User: One aspartate stands out on this target, the lipoyl-binding domain-containing protein from Candidatus Hakubella thermalkaliphila. It sits in a strand, close in sequence to a lysine and an arginine, and the binder is a nanobody. These are the starting sequences.
Target: MVRVEVPRVADGAPELKIVRWHQKAGDRVGRGEGLAEGTTEKLTIYISSAVEGTLARILIRESEKARVGQAVAEIVPHETGGRTE
Starting binder: QVQLVESGGGLVQTGGSLRLSCAASGRTDSTYAMGWFRQAPGKEREFVSSIRWFSGRTFYANSVKGRFTISRDNAKNTVYLQMNSLKAEDTAVYYCAADTRGSINPTEEEAYDYWGQGTQVTVSS

Co-folded model of the target and the binder:
Amino acid sequence: MVRVEVPRVADGAPELKIVRWHQKAGDRVGRGEGLAEGTTEKLTIYISSAVEGTLARILIRESEKARVGQAVAEIVPHETGGRTE
Amino acid sequence: QVQLVESGGGLVQTGGSLRLSCAASGRTDSTYAMGWFRQAPGKEREFVSSIRWFSGRTFYANSVKGRFTISRDNAKNTVYLQMNSLKAEDTAVYYCAADTRGSINPTEEEAYDYWGQGTQVTVSS
């Protein structure tokens, strides 16, 4: 289980508000794929997945605030190219 | 660099069907979405349909819902647009597009950084 965390924001803001989730729980997602949009007073921030996997759970919903470093979602990672069947 | 190769365009009668294909080649390991846009003479290019590569979630313009179906073949890095019940209003150049940046909204033209040359679809009575 990999946590998706609020990234550090260029304006130094300690938190952001989640504006919209663009993926749903259960969706497969790619490494680097955008998941959600958040805002500070000055900036729009895109939150992306660090891994290929399945978006298992959304922890911070639209219109809710999250601090830098706080987990906003959980991803179950997929093994890249290593599967033996 | 990603290259997009479209095929399947042509002339068809009203009520007929066509299937467009778009094969992506090159550095395709970061393709997050693929989609179709169209442009009729004298009009702005408009969204038709798209698919998120990893989730498989599909999107359609209201004007084509129920008539067009987008699908993908992950092994071939290819997207298909099945166009049924074609109307004269569907006459346009159809462009394939790919998003390699992980853009947030696959229904917007700005989400796509690579574009095909387009294929003509002409629907006659």
How does the starting design meet that aspartate and its surroundings?

Model: Every structure and every binding outcome discussed here is a computational prediction, not an experimental measurement. Numbering runs sequentially along each chain. The aspartate is target Asp27. In CDR2 of the binder, Arg57 forms a salt bridge with it, though Arg57 also lies near the like-charged target Lys24, and Ser55 rests against it while pairing backbone to backbone with target Arg28. Also in CDR2, Arg52 hydrogen-bonds to the backbone of target His22 and to Gln23, and Phe54 covers Val29, Gly30 and Glu52. In CDR1, Tyr32 lies over Arg31, Gly32 and Glu33. In CDR3, Gly102 pairs backbone to backbone with target Gly34, and Ile104 sits among His22, Gly34, Leu35, Ala36 and Tyr46.

User: Take Thr31Ile + Tyr32Phe in CDR1. Thr31 has no steady contact with the target, while Tyr32 also hydrogen-bonds to the backbone of target Arg31. What happens when that hydroxyl goes?

Model: The modelled interaction gets stronger, by a plain margin, so both changes enter the working design. Phe32 loses the hydrogen bond but keeps its neighbors and adds target Gly30. Ile31 still touches nothing steadily. Perhaps the ring matters more than the hydroxyl here, but the two changes are not separated.

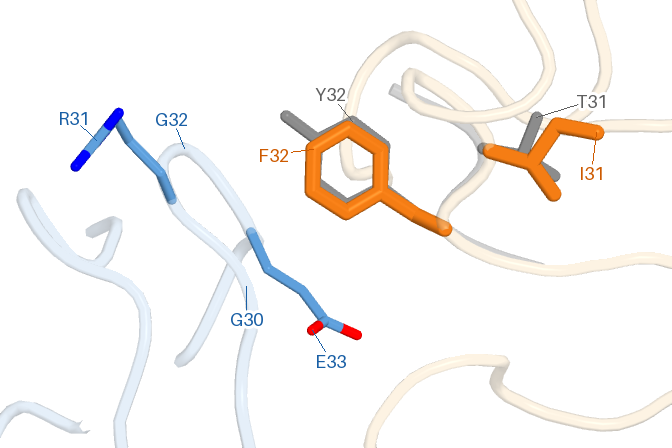
Thr31Ile + Tyr32Phe near target Gly30, Arg31, Gly32 and Glu33, with the old side chains gray, the new ones orange and the target blue. Throughout, dashed lines are the polar contacts of just the one model drawn; the text goes by what most predictions agree on, which may be fewer bonds.

User: Next, Arg57Phe + Gly102Glu. This removes the partner of target Asp27 and puts a charged side chain where Gly102 pairs with target Gly34. Does the binder stay put?

Model: No, it settles in a different pose, and the modelled interaction gets weaker. The working design is kept. Phe57 now lies against target Val4, Pro7, Ile47 and Ser48, and Glu102 has no steady contact. A likely factor is that phenylalanine has no charge to offer Asp27, but either change could be behind the shift.

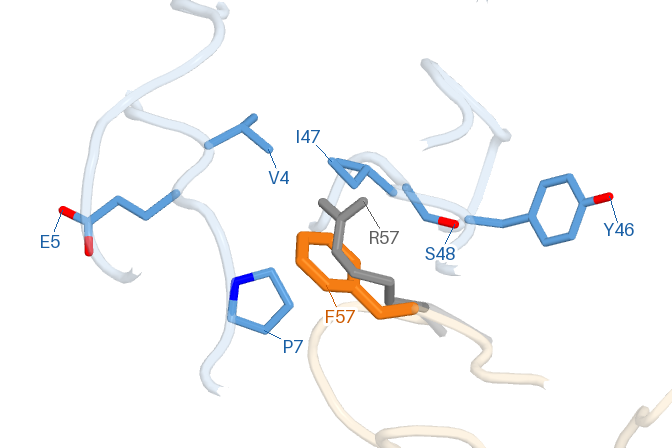
Arg57Phe in the new pose, with the old binder overlaid, near target Val4, Glu5, Pro7, Tyr46, Ile47 and Ser48.

User: What about Ser55Gly + Gly102Asp? Ser55 touches target Asp27 and pairs with the backbone of Arg28; Gly102 pairs with the backbone of Gly34.

Model: This pair is predicted to be strongly damaging, and it is not carried forward. The model no longer settles on a reliable placement, so no new contacts can be read. Glycine has no side chain to rest against Asp27, which may contribute, but Gly102Asp could equally be responsible.

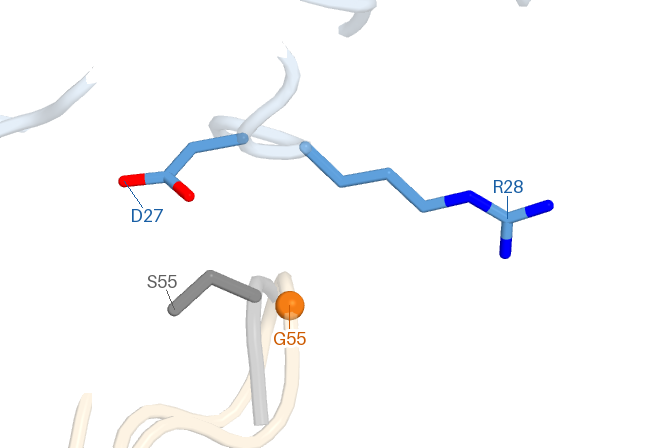
Ser55Gly laid onto the earlier pose, near target Asp27 and Arg28.

User: Consider Arg27Lys + Phe32Val in CDR1. Arg27 has no steady contact, and Phe32 covers target Gly30, Arg31, Gly32 and Glu33. Is a smaller greasy side chain enough?

Model: It is predicted to be tolerated, with the outcome about level, so the working design stands. Val32 reaches only target Glu33, as its smaller size would suggest, and Lys27 still has no steady contact. Elsewhere, binder Arg52 gains a salt bridge with Glu33 but loses its hydrogen bond to Gln23, a trade that may help balance the result.

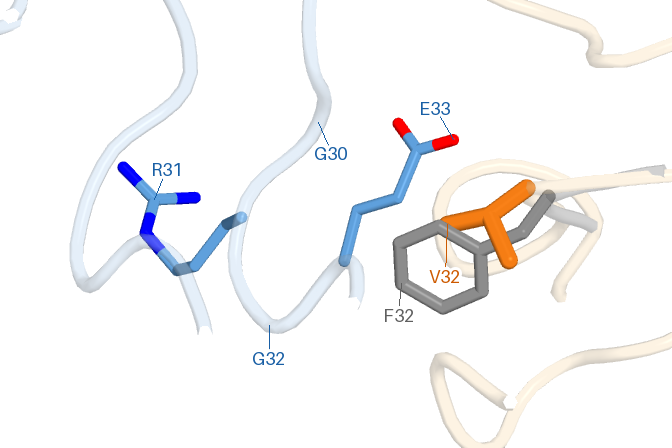
Phe32Val near target Gly30, Arg31, Gly32 and Glu33.

User: Now Phe54Gly + Ser55Asp, side by side in CDR2. In the working design Phe54 lies over target Arg28, Val29, Gly30 and Glu52, and Ser55 keeps its contacts with Asp27 and Arg28. What does this candidate do?

Model: The modelled interaction gets far weaker, and the candidate is dropped. No dependable pose remains to show where Gly54 or Asp55 would sit. Glycine cannot replace the ring's cover over the target, a probable part of the loss, though Asp55 may share the blame.

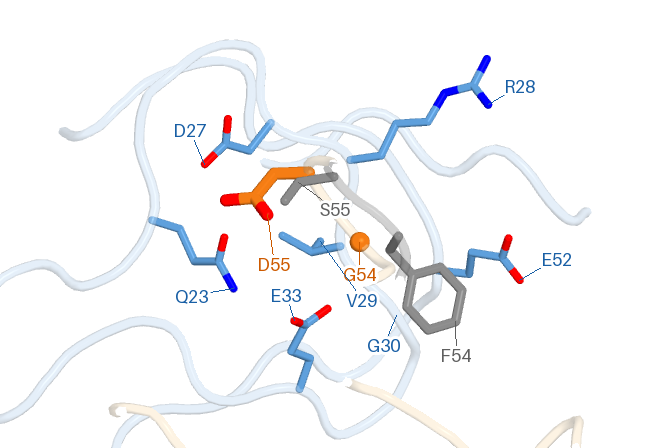
Phe54Gly + Ser55Asp laid onto the earlier pose, near target Gln23, Asp27, Arg28, Val29, Gly30, Glu33 and Glu52.

User: Try Phe32Gln + Arg52Asp. Phe32 covers the Gly30 to Glu33 stretch of the target, and Arg52 hydrogen-bonds to Gln23 and to the backbone of His22. Can these polar side chains take over?

Model: Not according to the model: the pair is predicted to be severely damaging, and the working design is unchanged. The placement is too uncertain to give contacts for Gln32 or Asp52. Aspartate is shorter than arginine and oppositely charged, so it is unlikely to recover the same bonds, but the effect of Phe32Gln is not isolated.

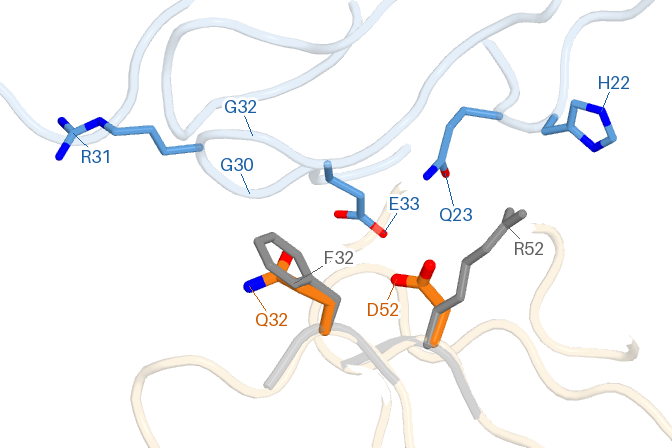
Phe32Gln + Arg52Asp laid onto the earlier pose, near target His22, Gln23, Gly30, Arg31, Gly32 and Glu33.

User: Asp29Thr + Phe54Met pairs a CDR1 residue that has no steady contact with the CDR2 ring over target Arg28, Val29, Gly30 and Glu52. Will methionine do the ring's job?

Model: The candidate is predicted to be heavily damaging, so Asp29 and Phe54 stay. The new side chains have no trustworthy contacts to report. Methionine is greasy but not aromatic, which may be why it falls short. The contacts point toward position 54, yet the pairing with Asp29Thr leaves that unproven.

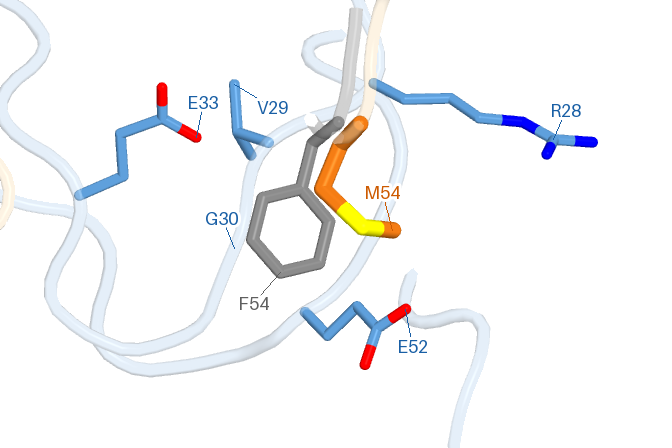
Phe54Met laid onto the earlier pose, near target Arg28, Val29, Gly30, Glu33 and Glu52.

User: And Arg52Asn + Ser55Asp? Arg52 bonds to target Gln23 and the His22 backbone, while Ser55 sits against Asp27.

Model: Again the modelled interaction weakens greatly, and neither change is kept. The pose is not secure enough to assign contacts to Asn52 or Asp55. An aspartate at 55 would bring a second negative charge to target Asp27, so repulsion is a reasonable suspect, alongside the loss of Arg52.

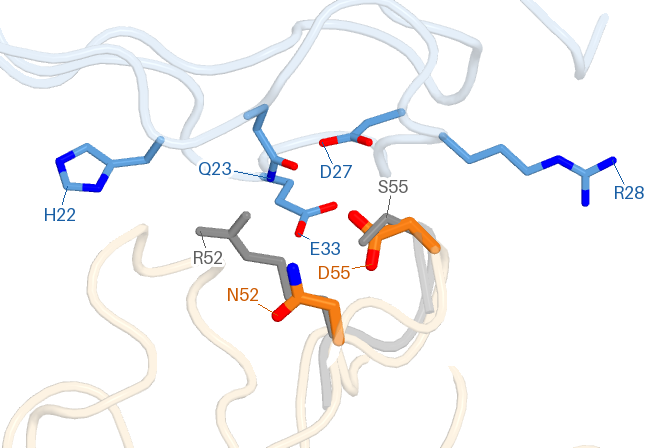
Arg52Asn + Ser55Asp laid onto the earlier pose, near target His22, Gln23, Asp27, Arg28 and Glu33.

User: Suppose Ser55 is left alone and the candidate is Arg52Asn + Phe54Gly. That replaces the arginine at target His22 and Gln23 and the ring over Arg28, Val29, Gly30 and Glu52. How does it fare?

Model: Far worse than the working design, which remains in place; the pair is predicted to be very damaging. The model gives no firm location for either new side chain. Both are smaller than the ones they replace, so lost reach is a plausible cause, but the two effects cannot be divided.

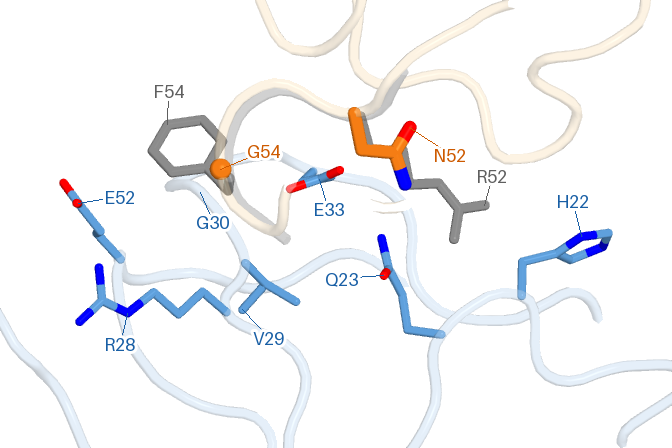
Arg52Asn + Phe54Gly laid onto the earlier pose, near target His22, Gln23, Arg28, Val29, Gly30, Glu33 and Glu52.

User: Phe54Pro + Ser55Thr keeps a hydroxyl at 55 but replaces the ring at 54. The old pair spans target Asp27 through Gly30, plus Glu52. Is that hydroxyl enough?

Model: It does not rescue this candidate. The predicted effect is strongly damaging, and the changes are discarded. With no settled pose, the contacts of Pro54 and Thr55 are unknown. Proline is not aromatic and stiffens the chain, either of which might hurt, while the slightly bulkier threonine remains a possible contributor.

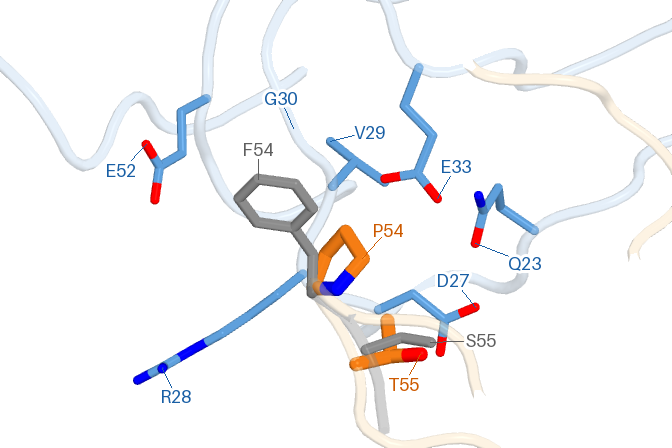
Phe54Pro + Ser55Thr laid onto the earlier pose, near target Gln23, Asp27, Arg28, Val29, Gly30, Glu33 and Glu52.

User: What if both positions become greasy and non-aromatic, as in Arg52Val + Phe54Leu? Arg52 serves target His22 and Gln23; Phe54 covers Arg28, Val29, Gly30 and Glu52.

Model: The modelled interaction becomes much weaker, and the working design carries on without them. Contacts for Val52 and Leu54 cannot be read with any confidence. Valine's side chain cannot hydrogen-bond as arginine's does, which probably costs something at His22 and Gln23. Phe54Leu may add to the loss.

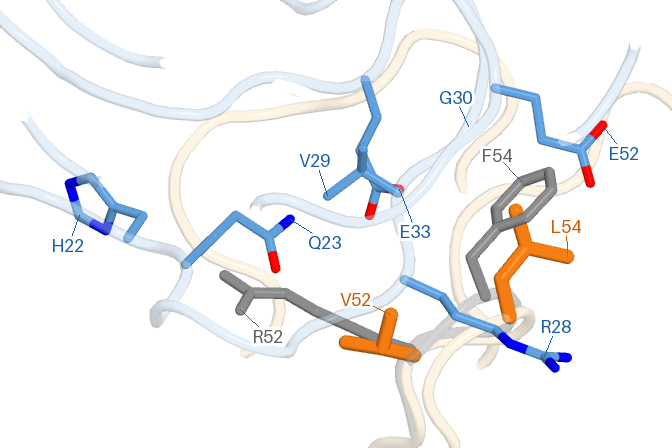
Arg52Val + Phe54Leu laid onto the earlier pose, near target His22, Gln23, Arg28, Val29, Gly30, Glu33 and Glu52.

User: Arg57Trp + Ile104Trp puts in two large aromatics. Arg57 bridges to target Asp27, and Ile104 nestles among His22, Gly34, Leu35, Ala36 and Tyr46. Does the extra surface help?

Model: It is predicted to be highly damaging, so Arg57 and Ile104 are retained. Neither tryptophan has a reliable position in the model. Tryptophan is much larger than isoleucine and may crowd the site at 104; at 57 it also lacks arginine's charge. Which change dominates is unresolved.

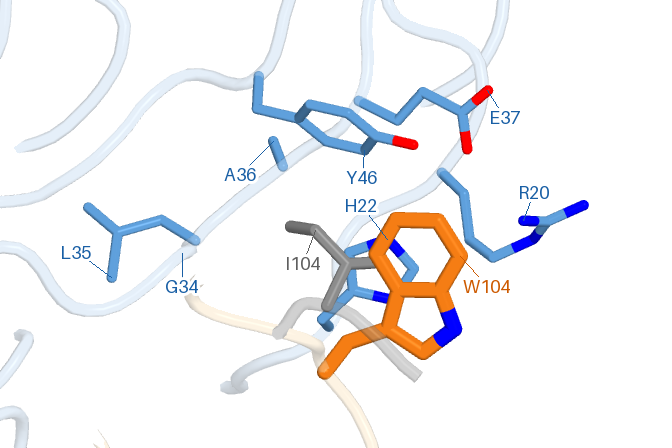
Ile104Trp near target Arg20, His22, Gly34, Leu35, Ala36, Glu37 and Tyr46.

User: Phe32Thr + Ile104Leu makes one side chain smaller and merely reshapes the other. Phe32 spans target Gly30 to Glu33, and Ile104 has the contacts just described. What is the outcome?

Model: The pair is predicted to be advantageous, a plain improvement, and both changes join the working design. Thr32 keeps only target Glu33. Leu104 holds all of isoleucine's neighbors and adds Glu37. Leucine, equally greasy and similar in size, may simply fit this patch a little better, though the share owed to Thr32 is unknown.

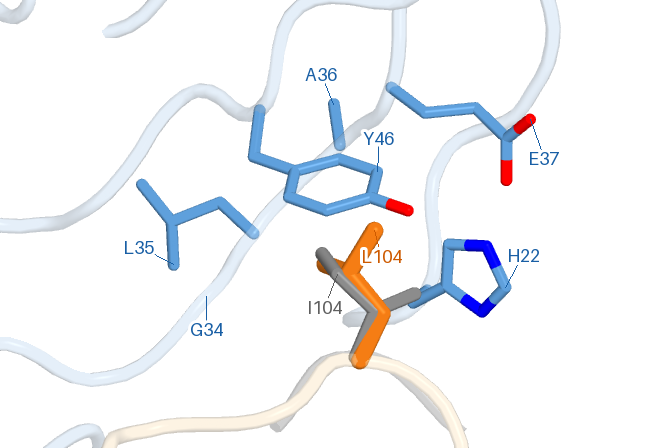
Ile104Leu near target His22, Gly34, Leu35, Ala36, Glu37 and Tyr46.

User: On this updated working design, consider Phe54Met + Arg57Ile. The ring covers target Arg28, Val29, Gly30 and Glu52, and Arg57 holds Asp27. Can two greasy, flexible side chains replace them?

Model: The model says no, by a large margin: the interaction weakens sharply, and the changes are not adopted. No stable arrangement emerges from which to read new contacts. Isoleucine is uncharged and cannot form the salt bridge to Asp27, a likely cost, but Phe54Met clouds the attribution.

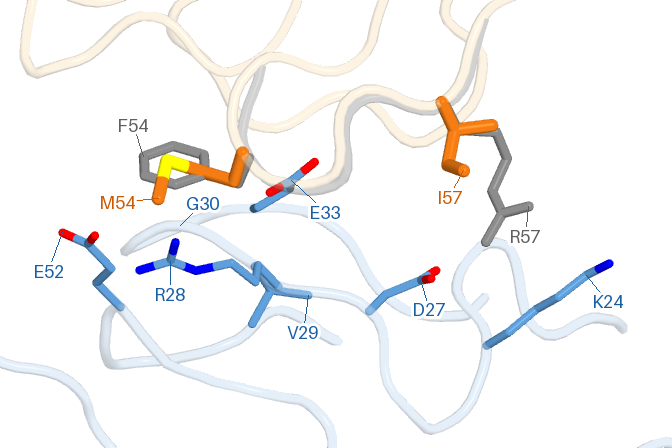
Phe54Met + Arg57Ile laid onto the earlier pose, near target Lys24, Asp27, Arg28, Val29, Gly30, Glu33 and Glu52.

User: Thr32Phe + Ser103Val brings the ring back to CDR1. Thr32 touches only target Glu33, and Ser103, in CDR3, has no steady contact. Does the ring add anything now?

Model: The modelled interaction gets weaker, plainly but not drastically, so Thr32 and Ser103 remain. Phe32 does regain target Gly30, Arg31 and Gly32 alongside Glu33, and Val103 touches nothing steadily. The contacts do not explain the decline; they show only that wider coverage need not mean a better prediction.

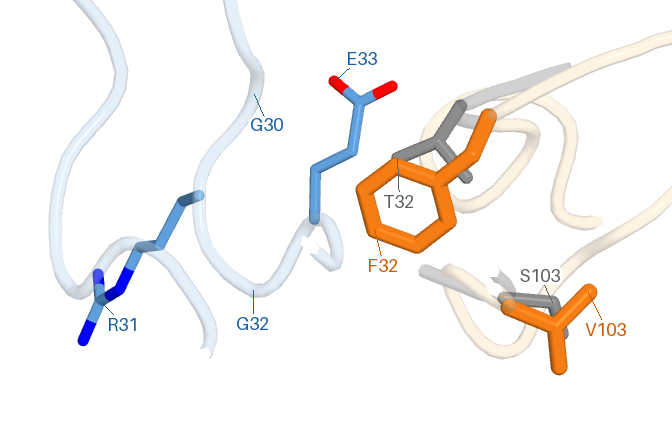
Thr32Phe + Ser103Val near target Gly30, Arg31, Gly32 and Glu33.

User: Arg52Gln + Gly102Ser comes next. Arg52 bonds to target Gln23 and the His22 backbone, and Gly102 pairs with the Gly34 backbone. Can a neutral polar side chain stand in for the arginine?

Model: Apparently not in this pairing, which is predicted to be severely damaging; the working design is untouched. The new contacts are indeterminate. Glutamine can hydrogen-bond but is shorter than arginine and uncharged, so it may not reach the same partners. Gly102Ser may matter as well.

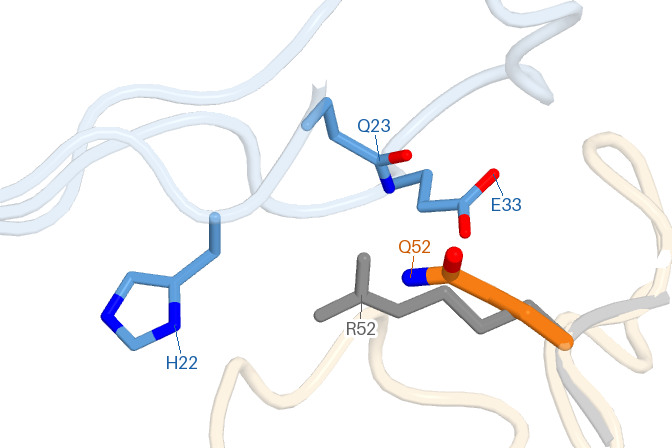
Arg52Gln laid onto the earlier pose, near target His22, Gln23 and Glu33.

User: Then Ser55Ala + Leu104Glu. Ser55 meets target Asp27 and Arg28, while Leu104 sits among His22, Gly34, Leu35, Ala36, Glu37 and Tyr46. How does a charge fare there?

Model: Badly, in this combination: the modelled interaction is greatly weakened, and neither change is accepted. The model cannot place Ala55 or Glu104 convincingly. A negative charge suits neither the greasy target residues nor nearby Glu37, which probably hurts, but Ser55Ala is not cleared of blame.

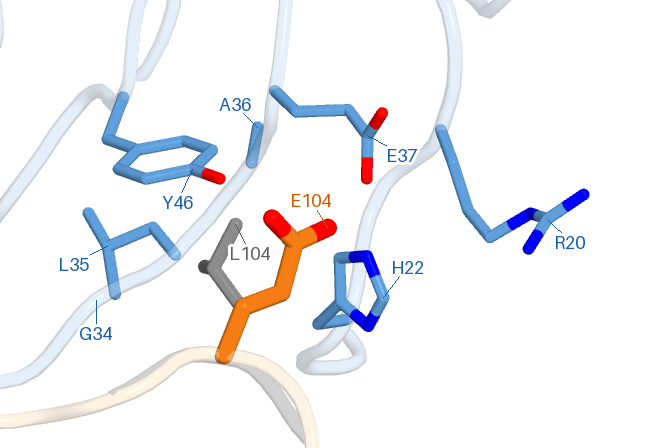
Leu104Glu laid onto the earlier pose, near target Arg20, His22, Gly34, Leu35, Ala36, Glu37 and Tyr46.

User: Which design stands as the best overall?

Model: The best is the starting binder with Thr31Ile, Tyr32Phe then Phe32Thr, and Ile104Leu, so it carries Ile31, Thr32 and Leu104. It is predicted to be a large improvement on the start, with moderate confidence in its interface.
Final binder: QVQLVESGGGLVQTGGSLRLSCAASGRTDSITAMGWFRQAPGKEREFVSSIRWFSGRTFYANSVKGRFTISRDNAKNTVYLQMNSLKAEDTAVYYCAADTRGSLNPTEEEAYDYWGQGTQVTVSS

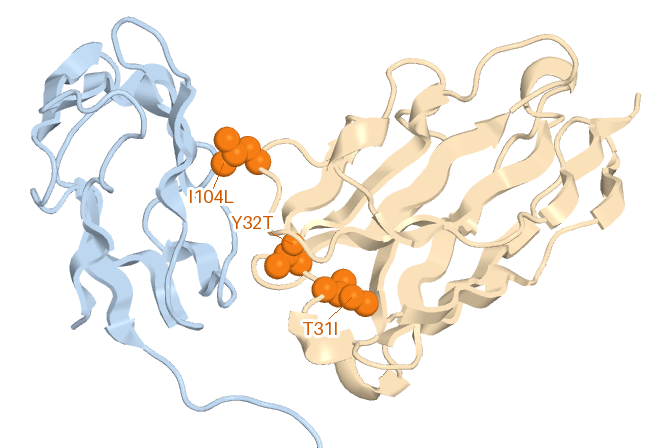
The whole final complex, with the target pale blue, the binder pale orange and the side chains that differ from the start shown as orange spheres.

User: What does this target seem to want from a binder?

Model: The predictions favor keeping the CDR2 contacts: arginine at 52 for target His22 and Gln23, an aromatic phenylalanine at 54 over Arg28 to Gly30 and Glu52, a small serine at 55 beside Asp27, and a positive arginine at 57 to pair with Asp27. Every candidate that alters one of these is predicted to do worse, although always with a second change, so no position's separate cost is known.

In CDR3, they favor glycine at 102, where the backbone meets Gly34, and a medium-sized greasy side chain at 104, with leucine in the best design. Tryptophan and glutamate at 104 both appear in strongly damaging pairs. Position 32 in CDR1 is more forgiving: valine is tolerated and threonine is in the best design, so a broad ring there is not essential.

What to avoid, as far as the predictions go, is adding negative charge near Asp27 or in the greasy patch around Leu35 and Tyr46, removing the arginines, or trading Phe54 for a non-aromatic side chain.